# Redesigning a nanobody against Synechocystis glutaminase

The target is glutaminase (glsA) from Synechocystis sp.: MGIGVNSDPKVVHHQSIPKPNAMAIANYRAITTKQWQTWVEAARLQALNGKLPQYIPQLSLVDPGNFALDIGDQNGIIYEAGDTDLTFSLMSVVKPFLWLYILHHRGWQWAEQKVGDRPSHLPFNSVEQLEQDGGYPRNTMVNSGAICLAGHIPGATIEQRCENFLTWLNHTAQCQLWLDQELLASVHSLPNPRNLAIAHLLAAKGYVEDATLALETYNQLCCLSGCLKDLFKLGLMLQCPQPPLQPDTTARVKATMAKAGLYEMSEAFFRRTGFICKSGVSGLILACLPAPSPTIFACYSPPLNEEGNPVAPLALLEFLAEFTSRN

The starting nanobody, numbered sequentially along its chain: EVQLVESGGGLVQPGGSLRLSCAASGFTFSSYGMAWYRQAPGKGRELVATIYSGGSTSYADSVKGRFTISRDNAKNTLYLQMNSLRPEDTAVYYCATSQWLEYGHKYDYWGQGTLVTVSS

Computed backbone of the complex, before any changes:
Amino acid sequence: MGIGVNSDPKVVHHQSIPKPNAMAIANYRAITTKQWQTWVEAARLQALNGKLPQYIPQLSLVDPGNFALDIGDQNGIIYEAGDTDLTFSLMSVVKPFLWLYILHHRGWQWAEQKVGDRPSHLPFNSVEQLEQDGGYPRNTMVNSGAICLAGHIPGATIEQRCENFLTWLNHTAQCQLWLDQELLASVHSLPNPRNLAIAHLLAAKGYVEDATLALETYNQLCCLSGCLKDLFKLGLMLQCPQPPLQPDTTARVKATMAKAGLYEMSEAFFRRTGFICKSGVSGLILACLPAPSPTIFACYSPPLNEEGNPVAPLALLEFLAEFTSRN
Amino acid sequence: EVQLVESGGGLVQPGGSLRLSCAASGFTFSSYGMAWYRQAPGKGRELVATIYSGGSTSYADSVKGRFTISRDNAKNTLYLQMNSLRPEDTAVYYCATSQWLEYGHKYDYWGQGTLVTVSS
Repeated sequence: MGIGVNSDPKVVHHQSIPKPNAMAIANYRAITTKQWQTWVEAARLQALNGKLPQYIPQLSLVDPGNFALDIGDQNGIIYEAGDTDLTFSLMSVVKPFLWLYILHHRGWQWAEQKVGDRPSHLPFNSVEQLEQDGGYPRNTMVNSGAICLAGHIPGATIEQRCENFLTWLNHTAQCQLWLDQELLASVHSLPNPRNLAIAHLLAAKGYVEDATLALETYNQLCCLSGCLKDLFKLGLMLQCPQPPLQPDTTARVKATMAKAGLYEMSEAFFRRTGFICKSGVSGLILACLPAPSPTIFACYSPPLNEEGNPVAPLALLEFLAEFTSRN
Repeated sequence: EVQLVESGGGLVQPGGSLRLSCAASGFTFSSYGMAWYRQAPGKGRELVATIYSGGSTSYADSVKGRFTISRDNAKNTLYLQMNSLRPEDTAVYYCATSQWLEYGHKYDYWGQGTLVTVSS
């Protein structure tokens, strides 16, 4: 497709980019180092117009030029760029793994009584959507679903519940995640009336037993932090589950990510690309890519677009999607 | 048409200073982030310094504390102040930006570059 021309400002070429069964379903190992470098350069240039989130003070202070990328499979890294020792919070990227935890320990039949598996028609933090649905959360990628599930992690205290989840996740994915106490203090320093209202509505409708316990457990889970290697291993666990994780369980998590993992763009992006993604406002995208072998894309770049998705990681995924469609 | 024109390169001794300029035209300069890149002979192009559309800045580790990116929106000019120059800073320096058209395509624009040589 032509690029760099001063032409039609309202181009509707949706059908002009045919999407055949690309023979490659993509051989990402065939991409040259020079091509990767060109795409990373272009993606980071696009991020010049992104913005840091302003509503969480610790996130607004990070170096916007931070960048780390791993793409690979169970056989190893295909391409790596940036500073992979940078640390970051998971924020919303924790939600697929909370869903995985609940499905693994409680099963689908129990879980569907607490949370749905459908997209939301209103924003991810909408109290109004939860009210319209009688307190039954639309899915686990929105705050109501995640707060609900956090309220069902076993433990006598918030700290025990968070530790139970963290220990399980680190063991199962072979990660070294930790609870970032400074970030948690920052989260506590600002009121979140929408999440508070969600937690109380869940409790009033019988979806959680204790609104305060559910909300505070959720807050701690969002402050779990790690580095790019940890994010890659989380993706590997979804793509290549090992016993005792069942493949059906990770498949359900990925199905929810495809419907709801990128805010408003989730379904359209998945239908166009086949990429299964979860974004987080710290600047993360974790994606499961269709390929002859299960492939993981893990990327950190703090500047966000208007929807709250990271600019450079999305641009890289768009470049990969174009590569897949041409090959 | 978008144009970016760098100037201010030259030969300088180690430890010296230079100030690069990038004159921008053909777009609303104040609305877009800008970056400086450099390319040494036989090497790939690398990011040096960035000024984001919101005004925050970022630097490569190799230049942090020595280089300062700035802009003058009234003059549509981007600057790179380079102090404590080292032979390793020898490169062609480019300014760059990224913009989008309403139909969703994004375009990268680069200047022609200005050569900086740090040598005794």

All structures and outcomes here are computed predictions rather than measurements, and real binding may differ.

## Met50, Phe96 and Leu97

What happens when the binder gets methionine in place of Thr50, phenylalanine in place of Ala96 and leucine in place of Thr97? Computed binding drops sharply. Originally, Thr50 rests against target Leu48 and Ala96 against target Leu45, while Thr97 grazes both. The variant has no reliable placement, perhaps because larger side chains crowd those leucines.

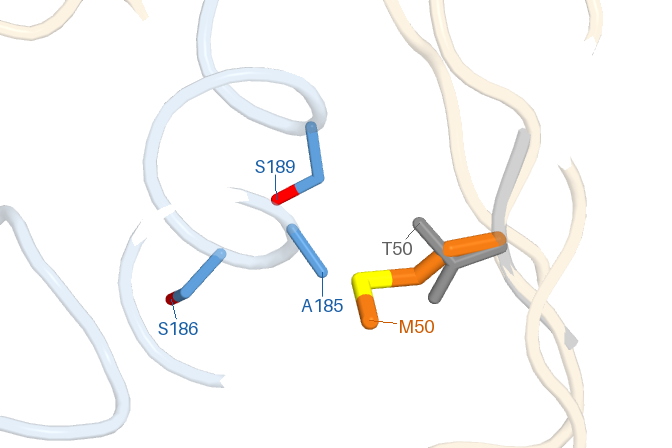
Methionine (orange) in place of Thr50 (gray), with the old binder overlaid on the new pose and target Ala185, Ser186 and Ser189 in blue. In every panel, a dashed line is a polar contact in that particular model; the text goes by what most predictions agree on, which may be fewer bonds.

## Gly50 and Trp52

How about glycine in place of Thr50 and tryptophan in place of Tyr52? The pair underperforms in silico. Gly50 hardly reaches target Leu48. Trp52 keeps the tyrosine's packing partners, but its hydrogen bonds go to the target backbone at Ala47 and Leu48 instead of Pro64 and Gly65. The binder shifts, and its Arg45 loses a salt bridge to target Glu41.

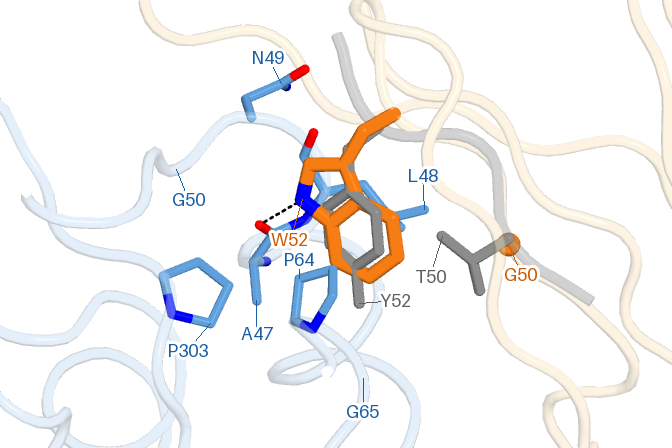
Tryptophan in place of Tyr52 and glycine in place of Thr50, with target Ala47, Leu48 and Pro64.

## Gly50, Thr107 and Leu108

What of glycine in place of Thr50, threonine in place of Tyr107 and leucine in place of Asp108? A slight predicted gain makes this the running best. Leu108 keeps the aspartate's contact with target Leu45 and adds Ala42, a plausible nonpolar match. Gly50 largely releases target Leu48, and position 107 makes no lasting contact. Binder Tyr37 also gains packing with target Leu45, so no single cause stands out.

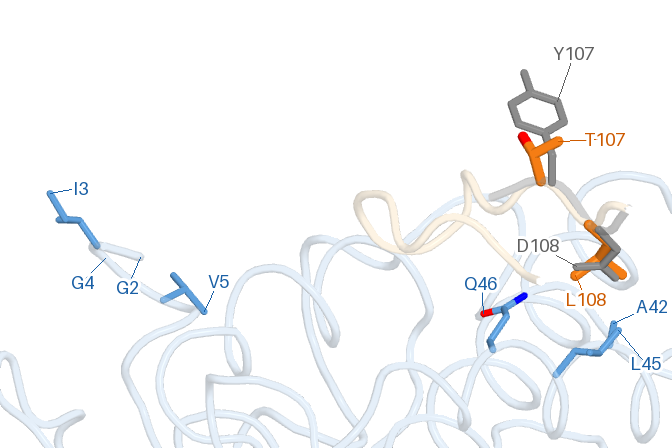
Leucine in place of Asp108 and threonine in place of Tyr107, with target Ala42, Leu45 and Gln46.

## Glu54, Tyr107 and Asp108

How does glutamate in place of Gly54 fare with tyrosine in place of Thr107 and aspartate in place of Leu108? The calculation strongly disfavors it. Glu54 only brushes target Lys51, and Asp108 gives up target Ala42. The binder moves, breaking the hydrogen bond from its Ser58 to target Asp63. Losing glycine's flexibility may contribute.

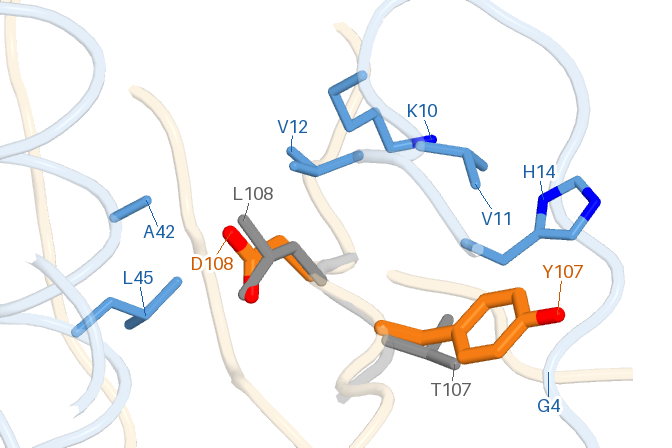
Aspartate in place of Leu108 and tyrosine in place of Thr107, old binder overlaid on the new pose, with target Ala42 and Leu45.

## Ser101, Tyr107 and Asp108

What if those same two reversions accompany serine in place of Leu101? The result is a predicted loss. Positions 101 and 107 have no stable target contact before or after, leaving the cause unclear. Asp108 again lets go of target Ala42, while binder Ala35 and Ser58 lose their links to target Leu48 and Asp63, respectively.

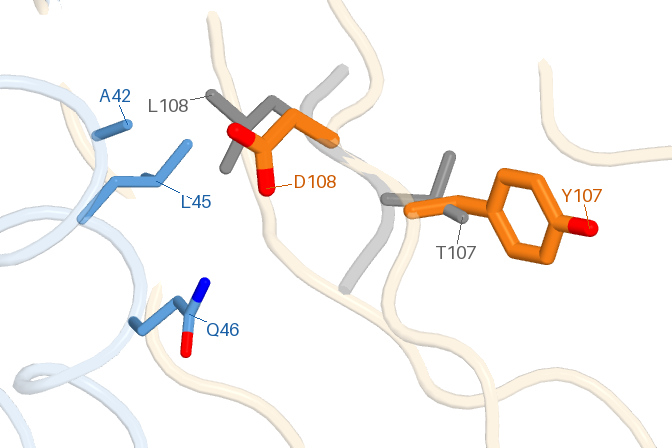
Aspartate in place of Leu108 and tyrosine in place of Thr107, with target Ala42, Leu45 and Gln46.

## Asp108

What does aspartate in place of Leu108 do alone? Computed binding stays about level, and the running best keeps leucine. Both side chains lie against target Leu45, so leucine's extra reach to Ala42 seems to matter little.

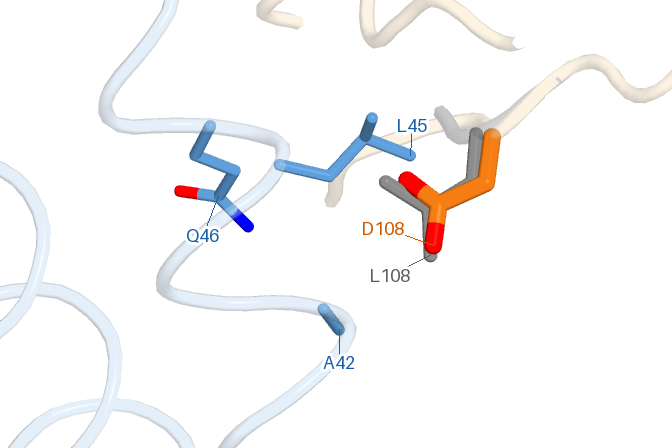
Aspartate in place of Leu108, with target Ala42, Leu45 and Gln46.

## Glu58, Tyr107 and Asp108

And glutamate in place of Ser58, again with Tyr107 and Asp108 restored? This is predicted to destabilize the complex greatly. Ser58 hydrogen-bonds to target Asp63 and the Gly65 backbone, whereas the variant finds no dependable binding position. A longer, negative side chain could disrupt those bonds and repel Asp63.

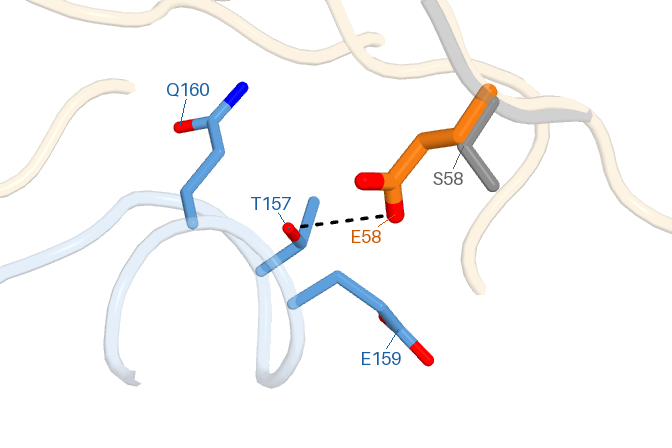
Glutamate in place of Ser58, old binder overlaid on the new pose, with target Thr157, Glu159 and Gln160.

## Asn53, Asn103 and Leu106

What follows from asparagine in place of both Ser53 and Tyr103, plus leucine in place of Lys106? Computed binding goes down. Asn53 adds a hydrogen bond to the target's Asn49 backbone, and position 103 stays peripheral. Leu106 reaches target Ile3 and Ala42 but cannot keep lysine's hydrogen bond to Gln46. Binder Tyr37 and Arg45 also release target Glu41, and these losses may outweigh the additions.

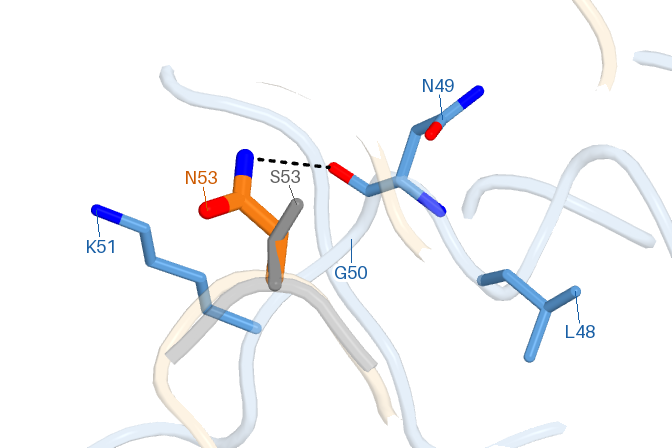
Asparagine in place of Ser53, with target Leu48, Asn49 and Lys51.

## Ile56, Tyr107 and Asp108

How does isoleucine in place of Ser56 do with Tyr107 and Asp108 restored? It is favored by the calculation, and all three changes enter the running best. Serine only skims target Leu52 and Pro64, while isoleucine settles against Pro64, whose ring plausibly suits a nonpolar partner. Binder Tyr37 also gains hydrogen bonds to the target backbone at Glu41 and Leu45.

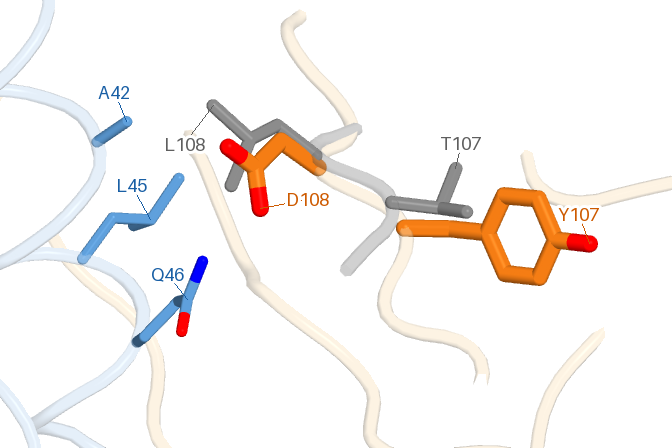
Aspartate in place of Leu108 and tyrosine in place of Thr107, with target Ala42, Leu45 and Gln46.

## Thr99, Asp101 and Trp106

What about threonine in place of Gln99, aspartate in place of Leu101 and tryptophan in place of Lys106? The predicted loss is large. Beforehand, Lys106 hydrogen-bonds to target Gln46, Gln99 grazes target Asn49 and Leu101 has no regular partner. The variant cannot be placed reliably, so contacts do not reveal which change is responsible.

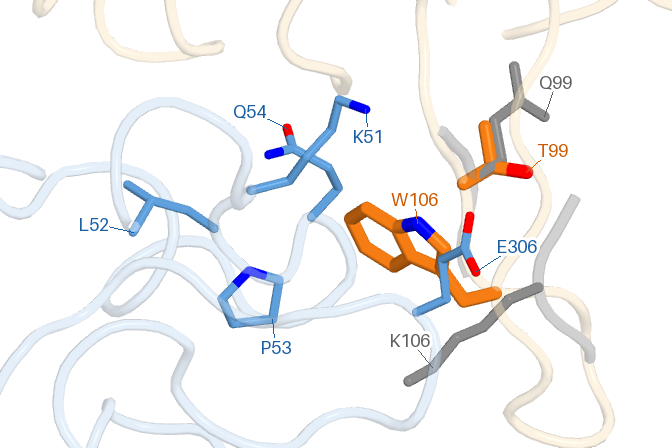
Tryptophan in place of Lys106 and threonine in place of Gln99, old binder overlaid on the new pose, with target Lys51, Leu52 and Gln54.

## Arg56

What does arginine in place of Ile56 do? It badly underperforms in silico. Isoleucine's contact with target Pro64 gives way to an uncertain pose overall. Since this is the only change, a long, positive side chain appears poorly suited to this nonpolar spot.

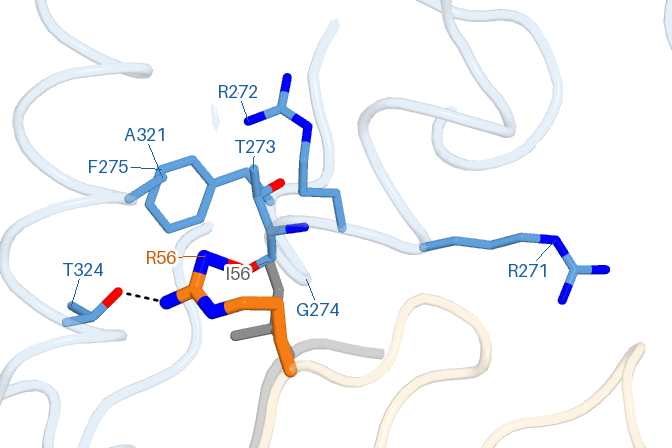
Arginine in place of Ile56, old binder overlaid on the new pose, with target Arg271, Arg272 and Phe275.

## Asp31 and Ser56

How do aspartate in place of Ser31 and serine in place of Ile56 compare? The calculation is roughly indifferent, so the running best stands. Position 31 stays out of steady contact, and Ser56 still meets target Pro64 in a shifted pose. Isoleucine therefore seems dispensable in this setting.

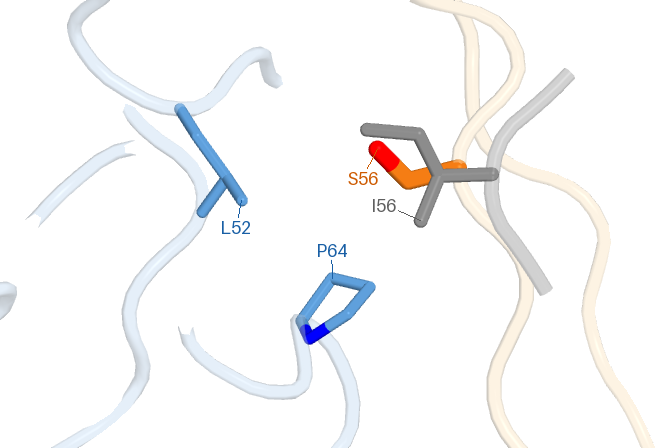
Serine in place of Ile56, with target Leu52 and Pro64.

## Arg100, Ser103 and Trp106

What comes of arginine in place of Trp100, serine in place of Tyr103 and tryptophan in place of Lys106? Computed binding goes up, giving a new running best. Like lysine, tryptophan offers target Gln46 both packing and a hydrogen bond. Positions 100 and 103 have no persistent contacts either way. The pose shifts and binder Tyr37 loses its bonds to the target backbone, so the contacts leave this gain unexplained.

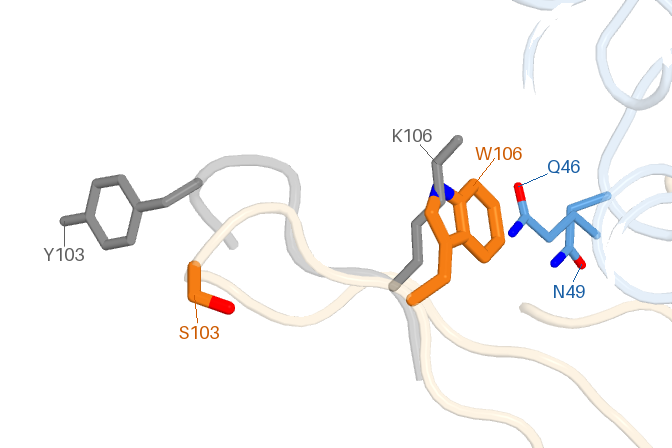
Tryptophan in place of Lys106 and serine in place of Tyr103, with target Gln46 and Asn49.

## Ser56, Ser102 and Gln108

What about serine in place of both Ile56 and Glu102, with glutamine in place of Asp108? Predicted binding hardly moves, and none is kept. Ser56 gives up most packing with target Leu52 and Pro64, Gln108 adds target Ala42, and position 102 remains unengaged. Binder Ser58 loses its hydrogen bonds while Ser53 gains one, so effects may cancel.

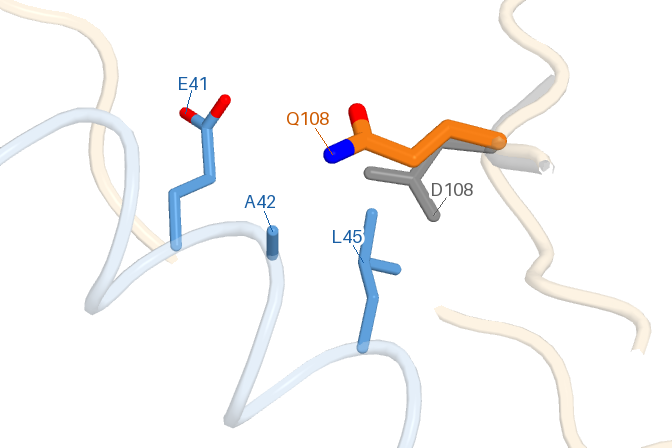
Glutamine in place of Asp108, with target Glu41, Ala42 and Leu45.

## His52, Tyr97 and Tyr98

How does histidine in place of Tyr52 fare with tyrosine in place of both Thr97 and Ser98? The combination is heavily disfavored by the calculation. Tyr52 had nestled among target Ala47, Leu48, Pro64 and Pro303, Ser98 lay against target Leu45 and Gln46, and Thr97 grazed Leu45. No trustworthy pose remains, possibly because histidine covers less surface while the tyrosines crowd the helix.

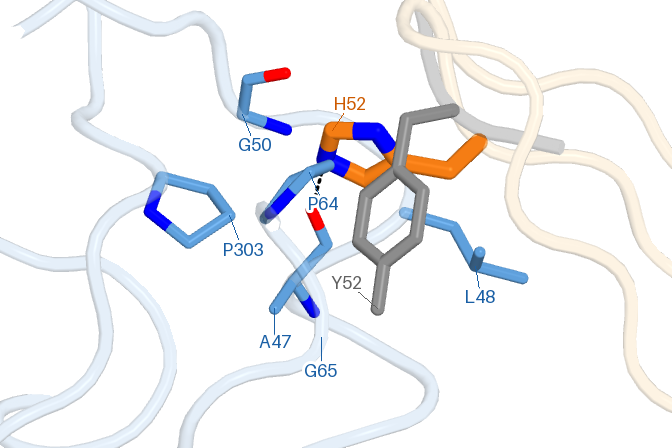
Histidine in place of Tyr52, with target Ala47, Leu48, Pro64 and Pro303.

## What the predictions favor

The overall best carries Gly50, Ile56, Arg100, Ser103 and Trp106, and far outperforms the start in silico: EVQLVESGGGLVQPGGSLRLSCAASGFTFSSYGMAWYRQAPGKGRELVAGIYSGGITSYADSVKGRFTISRDNAKNTLYLQMNSLRPEDTAVYYCATSQRLESGHWYDYWGQGTLVTVSS

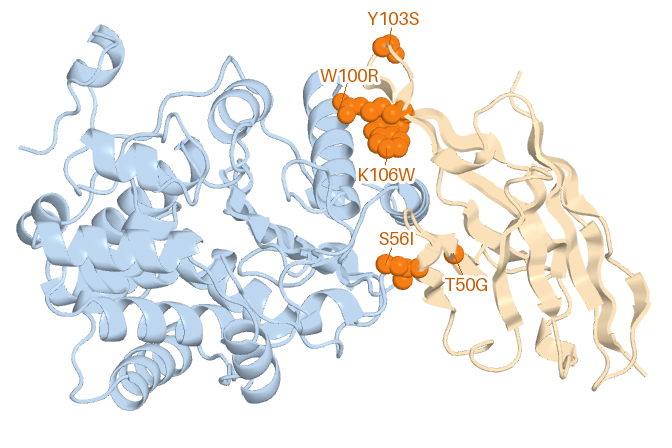
The whole complex, target pale blue and binder pale orange, with changed side chains as orange spheres.

The confidently modelled interface centers on the target helix from Glu41 to Asn49. Binder Tyr37, Ala96, Ser98, Asp108 and Trp110 surround target Leu45, Ala35 meets target Leu48, and positive Arg45 pairs with target Glu41. The binder backbone at Gly33, Ser53 and Ser98 hydrogen-bonds to the helix's end. Position 106 does well with a side chain that both packs against and hydrogen-bonds to target Gln46, while 108 tolerates aspartate, leucine or glutamine.

Around the target's Pro64 loop, the predictions favor aromatic Tyr52, nonpolar Ile56 (though serine can serve) and small, polar Ser58, with binder Lys64 forming a salt bridge to target Asp63.

They argue most directly against arginine at 56. Evidence from combined changes also suggests avoiding glutamate at 54 or 58, replacements for Tyr52, and bulky side chains at 50 and 96 to 98, where small residues appear to leave room for the target's leucines.